Surface, charge and fit: variants of a minibinder against a DUF4871 domain-containing protein

Which part of the target does the binder cover? The target is a DUF4871 domain-containing protein from Bacillales, and the binder, a minibinder of 71 residues, lies across a patch built from neighbouring strands and the loops beside them.

Target sequence: MKFWLPLFGVLLLLAACADDKKEAWQESEFFESGSFRMLGIKDKVGFIYDREILPFTANQPNKYMWHFWGDEDVLKGDIKVTAAFEEEPEQKIEILYDKIGFLSAHNGADYHIPSIMELPQVGMWKLEVYLDDKIFDTIYVEVM
Starting binder sequence: MLTEEQLEKLKRIAKIFSSILPDIDADEVFEIFKGNDPADIPKELGKKVNGKFFDEISEEQLKKVLEKHLN

Predicted complex (target, then binder):
């Protein structure tokens, strides 16, 4: 009785990939609500978006309808959205600001608001959504 | 004469614009698209929504998307 098996620890060497350290931003998921396709986080926050028909294009202002999910304890105060370019993440642009009004069901969401959005660079952008001055969630969009 | 592909794109465009215009649904927008020359569509759509929330940016957006996908 008894042999003991030497267990080889499989140590994955990551030295060859150490230079490729920064995680690339990826565009957020599409979801459907109220028969509309949206970009964002299902049942939380998103905007109606059809990339083939009306792509988010650099230096082109377009109107987008933002949708929010939550009750009056969540959806209160101000809405603010800032945008940061992946290559310059510390430089932020405010692209939406408004005060939350009466909640009203629309397209399956609890609140909706228009935003005229325009971003100056082709590439990946991080949209940080703030409710009542607190981070609510983050949406990534590719600008073309 | 519109192809099946162009009709499907018109429906998707109509859906987008029904979401940013007040008091109009996608079917109503689509019928305006089908029933008018593209150059007249912004004017006819503006009439339908009585100018409410139909700003210059939305009008330019509409002209660009129709031209891109239907010309």
């Amino acid at each position: 009785m008894k042999f003991w098996l030497p267990l080889f620890g499989v140590l994955l060497l990551l030295a060859a990939c150490a230079d490729d350290k920064k995680e690339a931003w990826q565009e957020s998921e599409f979801f459907e609500s109220g028969s509309f396709r949206m970009l964002g986080i299902k049942d939380k926050v998103g905007f109606i978006y059809d990339r083939e028909i009306l792509p988010f294009t650099a230096n082109q202002p377009n109107k987008y309808m933002w949708h929010f999910w939550g009750d009056e304890d969540v959806l209160k105060g101000d809405i603010k959205v800032t945008a940061a370019f992946e290559e310059e993440p510390e430089q932020k642009i405010e692209i939406l600001y408004d005060k939350i009004g009466f909640l009203s069901a629309h397209n399956g969401a609890d609140y909706h608001i228009p935003s005229i959005m325009e971003l100056p660079q082709v590439g990946m952008w991080k949209l940080e959504v703030y409710l009542d001055d607190k981070i609510f969630d983050t949406i990534y969009v590719e600008v073309m | 004469m519109l192809t099946e592909e162009q009709l499907e794109k018109l429906k998707r465009i109509a859906k987008i614009f029904s979401s940013i215009l007040p008091d109009i649904d996608a079917d109503e927008v689509f019928e305006i698209f089908k029933g008018n020359d593209p150059a007249d569509i912004p004017k006819e759509l503006g009439k339908k929504v009585n100018g409410k929330f139909f700003d210059e940016i939305s009008e330019e957006q509409l002209k660009k998307v129709l031209e891109k996908h239907l010309n």

On the target, strand residues S35, F36, R37, I48, N62, K63, M65 and I116 form one part of the patch. Loop residues D50, E52, I53, L54, P55, Q60, P61 and N107 form the other. The patch is therefore mixed: greasy at I53, L54 and F36, acidic at D50 and E52, basic at K63. The binder meets it mainly with helix 1 and helix 4, helped by a loop that carries D55.

Every structure and every outcome here is computed, not measured, so real binding could turn out differently. Each variant is compared with the working design, which changes only when a variant ranks higher.

1. V65 sits on helix 4 of the binder, facing the target's loop. What does the substitution V65→I, which adds one carbon, do?
Result: The variant is predicted to weaken binding, so V65 stays. Valine rests against target I53; isoleucine shifts to target L54. Elsewhere, K9 loses its contact with I53 and D55 loses its salt bridge with target K63. The extra bulk may disturb a close fit here.

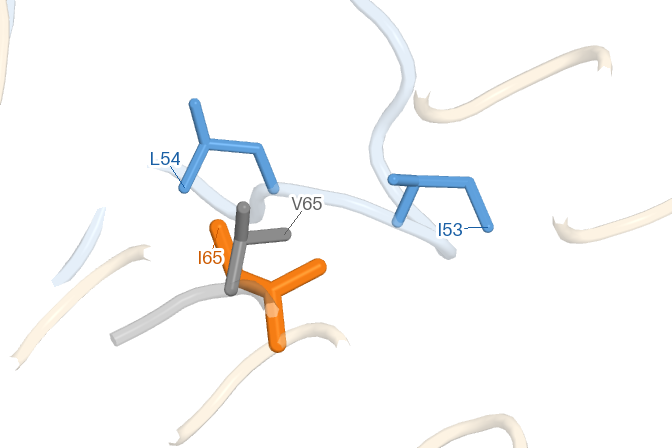
Close-up of V65→I with target residues I53 and L54; the old side chain is gray, the new one orange and the target blue. Here and below, any dashes link polar atoms that lie close in one sampled model; some don't hold up in repeat predictions, and the text doesn't count them.

2. Both R12 and S18 are on helix 1 of the binder. What follows from R12→N and S18→H together?
Result: This variant ranks lower than the working design, and neither substitution is kept. R12 forms a salt bridge with target D50 and E52 and lies against I53, whereas N12 only grazes I53. Position 18 grazes target F36 before and after. Asparagine has no charge to offer the two acids, a likely reason for the loss, though the paired edits cannot be separated.

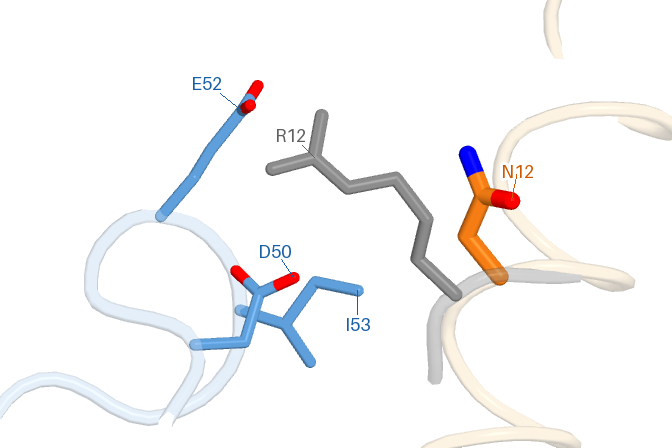
Close-up of R12→N with target residues D50, E52 and I53.

3. P22 lies in the loop after helix 1 and has no steady contact with the target. What does P22→Q do?
Result: The substitution is predicted to be helpful, and Q22 enters the working design. The new side chain hydrogen-bonds to target H112. Proline's side chain has no polar group for such a bond and glutamine's does, which plausibly accounts for the gain.

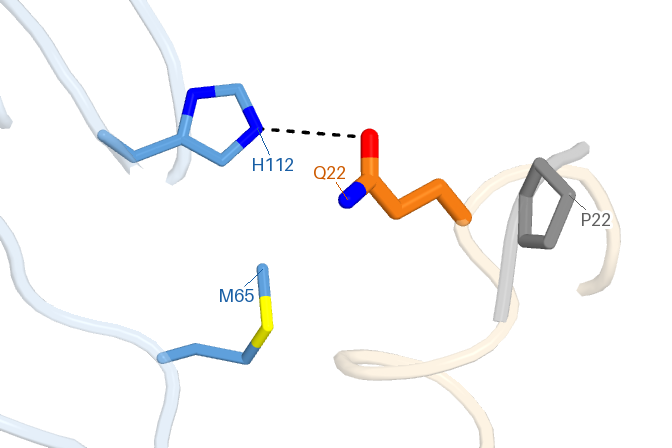
Close-up of P22→Q with target residues M65 and H112.

4. D55 is the binder's acidic loop residue. How does the interface respond to D55→I, a swap of charge for grease?
Result: Computed binding goes down, and D55 remains. The aspartate makes a salt bridge with target K63; the isoleucine finds no steady partner. I57 also loses target I116, and Q61 loses N62. New hydrogen bonds to K63 from Q22 and the backbone of I20 do not make up the difference. An uncharged side chain cannot pair with the lysine, which probably matters most.

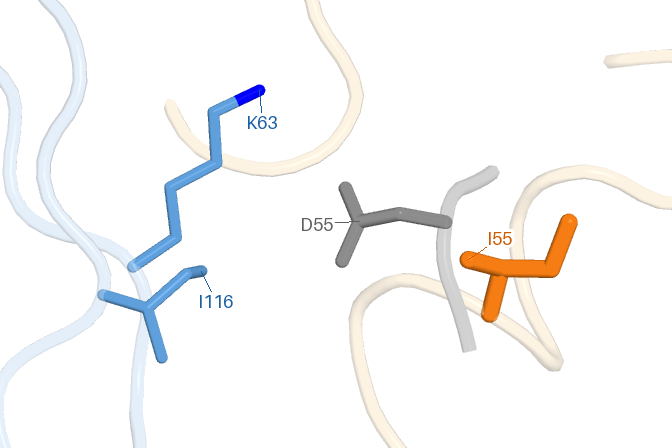
Close-up of D55→I with target residues K63 and I116.

5. I13 is on helix 1, over the target's loop. Does it matter if I13→L keeps the size and greasiness but changes the branching?
Result: It does in the model: a predicted loss, so I13 is retained. Both side chains touch target I53, so the local contact does not explain the result. The differences lie elsewhere: D55 loses its salt bridge with target K63, I57 loses I116 and Q61 loses N62. Perhaps the altered shape shifts the binder slightly.

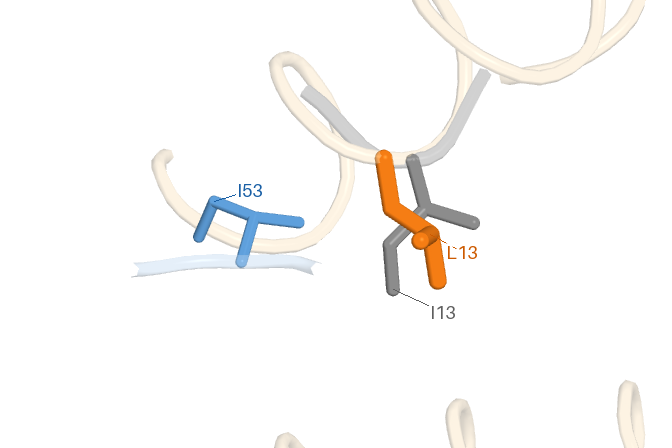
Close-up of I13→L with target residue I53.

6. Back on helix 4, what happens when V65→F puts a large aromatic ring at position 65?
Result: The variant ranks far lower, and valine stays. V65 rests against target I53, but with F65 the model can no longer place the binder reliably, so there are no new contacts to read. The likeliest reason is size, since phenylalanine is much bulkier than valine.

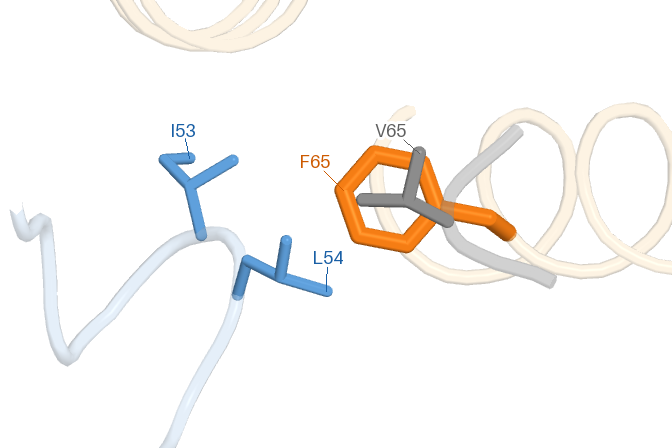
Close-up of V65→F with target residues I53 and L54.

7. S58, near the start of helix 4, only grazes target K63. What does S58→M, with its longer, greasier side chain, bring?
Result: Computed binding is essentially unchanged, and S58 is left in place. M58 does lie along target K63, a fuller contact than serine's. Meanwhile the binder's K64 loses its hydrogen bond to target Q60. The gain and the loss may offset each other.

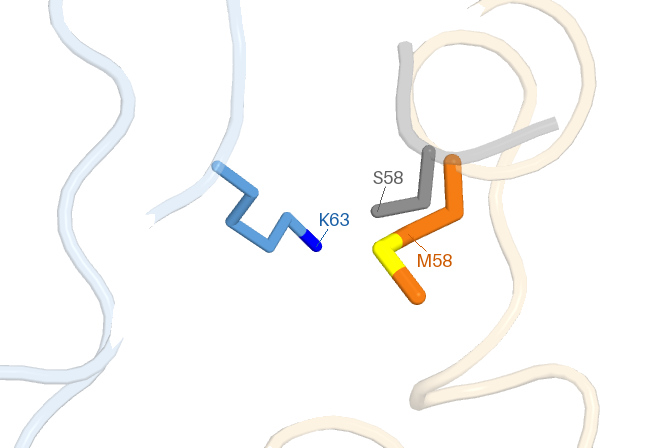
Close-up of S58→M with target residue K63.

8. K15 and S19 are one turn apart on helix 1. What is the effect of K15→A and S19→L together?
Result: The pair is predicted to be strongly harmful, and neither substitution is carried forward. K15 hydrogen-bonds to the backbone of target S35 and lies against S35 and F36; A15 keeps only F36. S19 touches F36, while L19 turns to M65. V65 also loses I53. Alanine is too short and nonpolar to replace the lysine's bond, but the leucine could be equally to blame.

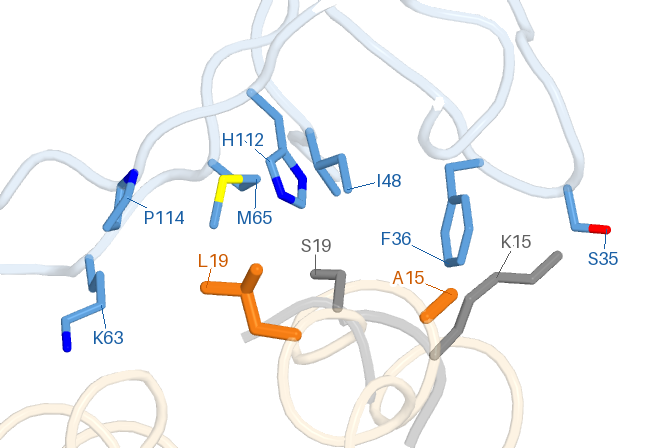
Close-up of K15→A and S19→L with target residues S35, F36, I48, K63, M65, H112 and P114.

9. D25 is in the loop that holds Q22, away from the target. What does D25→S, which removes a negative charge, do?
Result: This variant ranks higher, so S25 joins Q22 in the working design. Neither the aspartate nor the serine has a steady target contact, and no other contact changes. The interface offers no explanation for the gain.

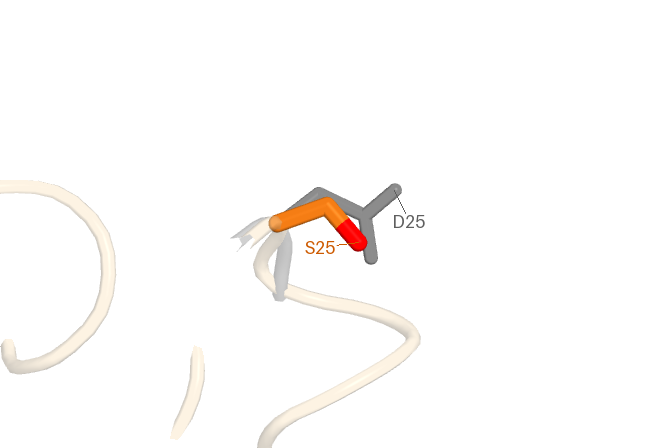
Close-up of D25→S; no target residue is close enough to be drawn.

10. What if S19→G strips the side chain from position 19 of helix 1?
Result: The substitution is predicted to weaken binding, and S19 stays. Serine lies against target F36; glycine only brushes F36, I48 and M65. K9 loses its salt bridge with target E52, and R12 now sits near target R37, a pairing of like charges. I16 gains D50 and L54, without rescuing the variant. With no side chain, glycine has little to offer F36, which may contribute.

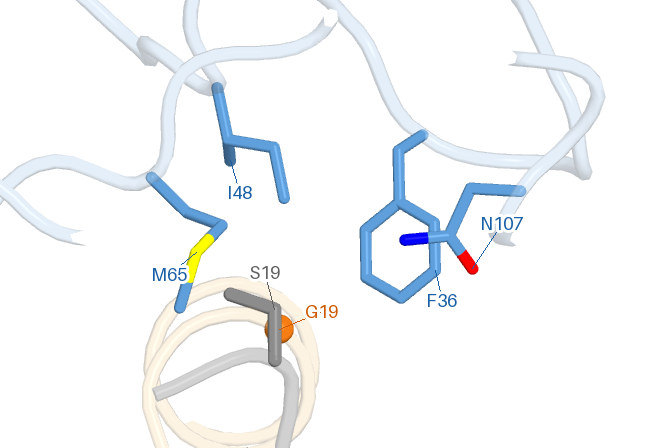
Close-up of S19→G with target residues F36, I48, M65 and N107.

11. H69 is near the end of helix 4. Can a small polar residue take its place, as in H69→S?
Result: Not according to the model, which gives a large predicted loss; the histidine is kept. H69 hydrogen-bonds to the backbone of target I53 and rests against that residue. S69 merely grazes it. I16 gains a contact with D50, but that does not compensate. Serine, though polar, is probably too short to do the same work.

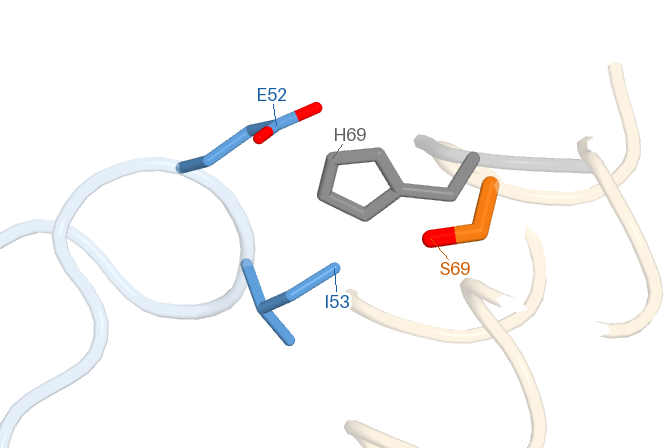
Close-up of H69→S with target residues E52 and I53.

12. Positions 65 and 69 are one helical turn apart on helix 4. What happens when V65→A and H69→N are made together?
Result: Binding is predicted to strengthen, and both A65 and N69 enter the working design. N69 keeps the hydrogen bond to the backbone of target I53 and the contact with I53 itself. A65 lies against L54 instead of I53. K9 now also touches E52, and K15 gains a hydrogen bond to S35, while Q61 loses L54. Asparagine is smaller than histidine yet still polar, which may be why the bond survives. The gain belongs to the pair, since neither edit is tested alone.

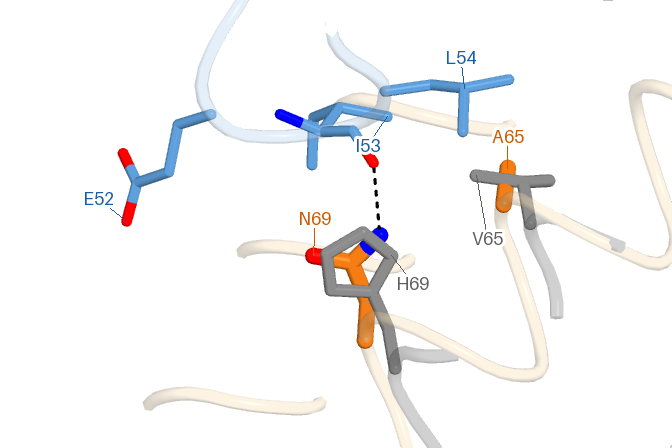
Close-up of V65→A and H69→N with target residues E52, I53 and L54.

13. On helix 1, K15→R exchanges one positive side chain for another. Is the exchange neutral?
Result: Yes, as far as the model can tell: the rank hardly moves, and K15 stays. The contacts alone would suggest a loss. K15 hydrogen-bonds to target S35 and to its backbone; R15 makes neither bond and keeps only F36. K9 also loses its contact with E52, and the backbone of F53 loses its hydrogen bond to target K63. Retained positive charge may help, but the contacts do not settle it.

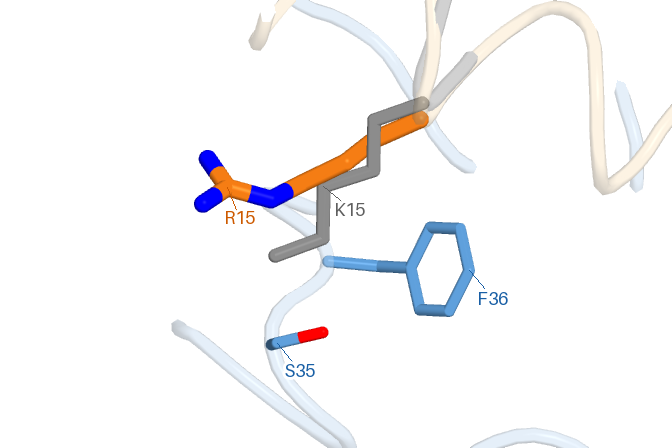
Close-up of K15→R with target residues S35 and F36.

14. The reverse exchange is possible at position 12 of helix 1. What does R12→K do?
Result: Here the predicted loss is large, and R12 remains. The arginine bridges target D50 and E52 and touches I53, despite lying near the like-charged R37. K12 keeps only I53. K9 loses its salt bridge and contact with E52 as well. Because lysine is also positive, charge alone seems not to be enough; the difference in side-chain shape may decide whether the bridge forms.

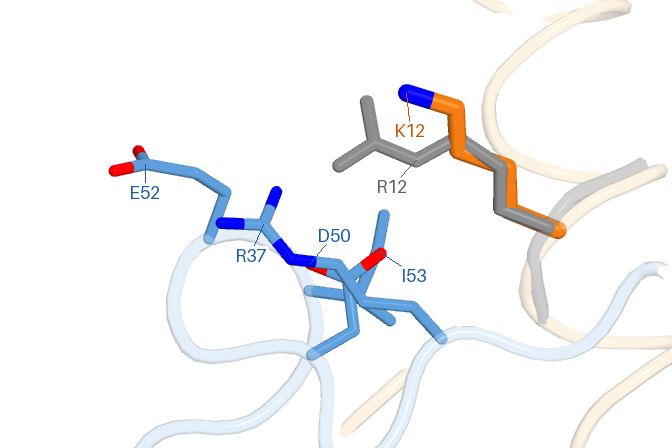
Close-up of R12→K with target residues R37, D50, E52 and I53.

15. K9, on helix 1, stands beside the target's acidic loop. How does K9→L, greasy and uncharged, fare?
Result: Computed binding goes down sharply, and the lysine stays. K9 touches target E52 and I53 and forms a salt bridge with E52. With L9 the model finds no dependable placement for the binder, so its contacts cannot be compared. Leucine could suit I53, but it has no charge for E52, a plausible cause of the loss.

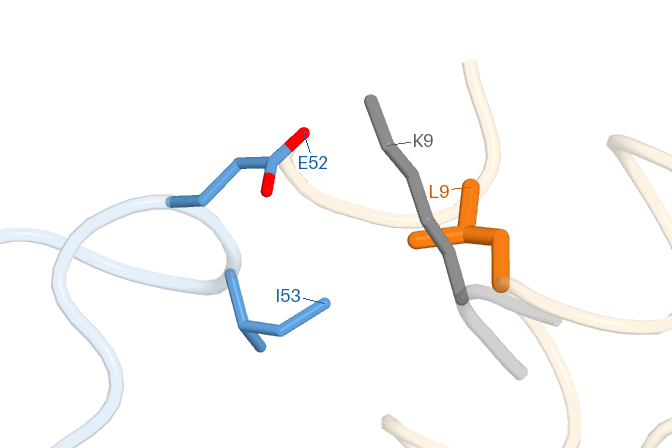
Close-up of K9→L, laid onto the earlier design's pose, with target residues E52 and I53.

16. On helix 4, K64 reaches the loop near target Q60. What does K64→M change?
Result: The substitution is predicted to be harmless but brings no gain, so K64 stays. Both side chains lie against target L54 and Q60; only the lysine hydrogen-bonds to Q60. Methionine is similarly long, so the preserved contact may be what counts, with the bond adding little.

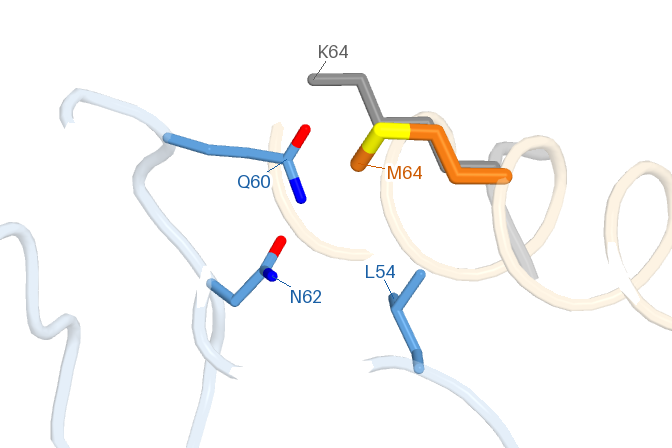
Close-up of K64→M with target residues L54, Q60 and N62.

17. What happens to helix 4 when Q61→D and A65→G are combined?
Result: This variant ranks far lower, and Q61 and A65 both stay. Q61 hydrogen-bonds to the backbone of target K63 and touches N62 and K63; A65 rests against L54. The model cannot place the variant dependably, so none of these contacts can be counted on. Both new side chains are smaller, which may cost contact, but the blame cannot be divided.

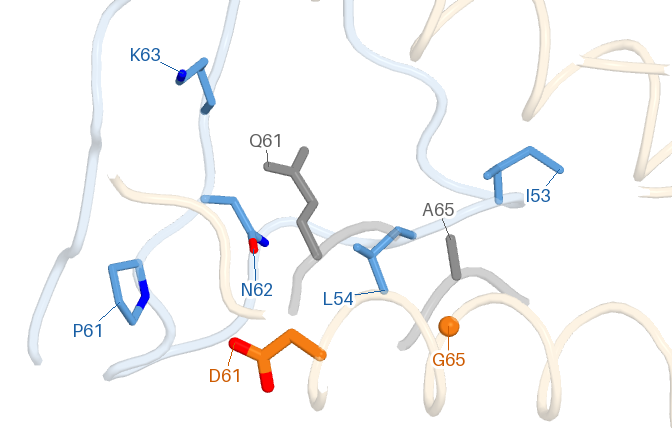
Close-up of Q61→D and A65→G, laid onto the earlier design's pose, with target residues I53, L54, P61, N62 and K63.

18. F53 is in the loop before D55, and S58 is on helix 4. What do F53→K and S58→T do together?
Result: The predicted rank is level with the working design, which therefore keeps F53 and S58. The backbone of residue 53 hydrogen-bonds to target K63 with either side chain. T58 adds a hydrogen bond to K63, while I20 loses M65. A backbone bond need not depend on the side chain, which fits the tolerance seen here.

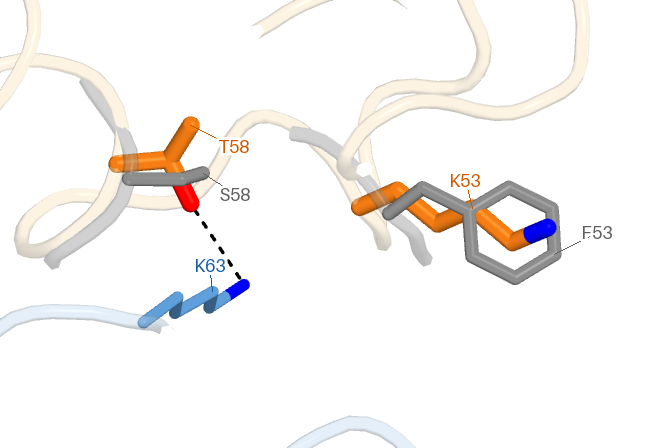
Close-up of F53→K and S58→T with target residue K63.

19. Finally, what follows from D55→R in the loop and K64→N on helix 4?
Result: The pair is predicted to be severely harmful, and D55 and K64 are retained. D55's salt bridge with target K63 disappears, and R55 has no steady contact. N64 only skims L54 and Q60, without the lysine's hydrogen bond. K9, K15 and F53 each lose a contact too, though Q61 gains L54. Arginine carries the same charge as target K63, a likely problem, but the asparagine may share the blame.

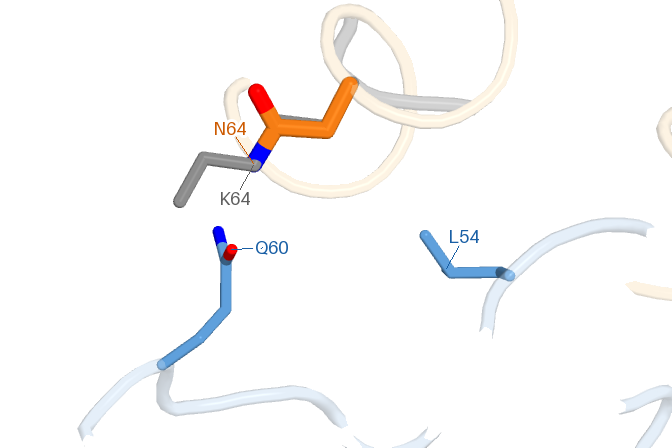
Close-up of K64→N with target residues L54 and Q60.

The overall best is the working design as it now stands: the start plus P22→Q, D25→S, V65→A and H69→N. It is predicted to rank far above the start.

Final binder sequence: MLTEEQLEKLKRIAKIFSSILQDISADEVFEIFKGNDPADIPKELGKKVNGKFFDEISEEQLKKALEKNLN

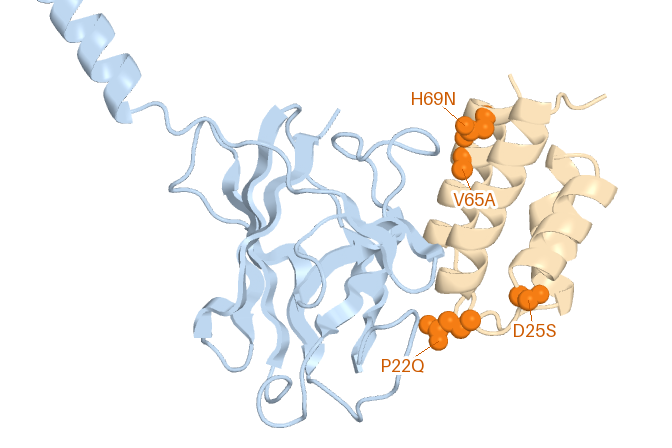
The whole final complex, target pale blue and binder pale orange, with the side chains that differ from the start as orange spheres.

What this target wants from a binder

The predictions favor a helix 1 that brings positive charge to the target's acidic loop. R12 should stay arginine, since lysine and, in a pair, asparagine both rank lower. K9 should keep its charge beside E52. I13 is best left as isoleucine over I53. At position 15, lysine and arginine rank alike, while alanine appears only in a harmful pair. S19 does better than glycine, and leucine there is untested alone.

On helix 4, position 65 favors a small side chain: isoleucine and phenylalanine rank lower, and alanine appears in a helpful pair. Glycine, seen only in a harmful pair, is a doubtful step further. Position 69 needs a polar side chain that reaches the backbone of I53; asparagine does so in the model, and serine falls short. Q61 is worth keeping, though its one replacement came with another edit.

In the loops, an acid at position 55 suits target K63, and a greasy or positive residue there is best avoided. Glutamine at 22 and serine at 25 are favored, the latter for reasons the contacts do not show. Positions 53 and 58 look tolerant, as does 64 when methionine replaces lysine.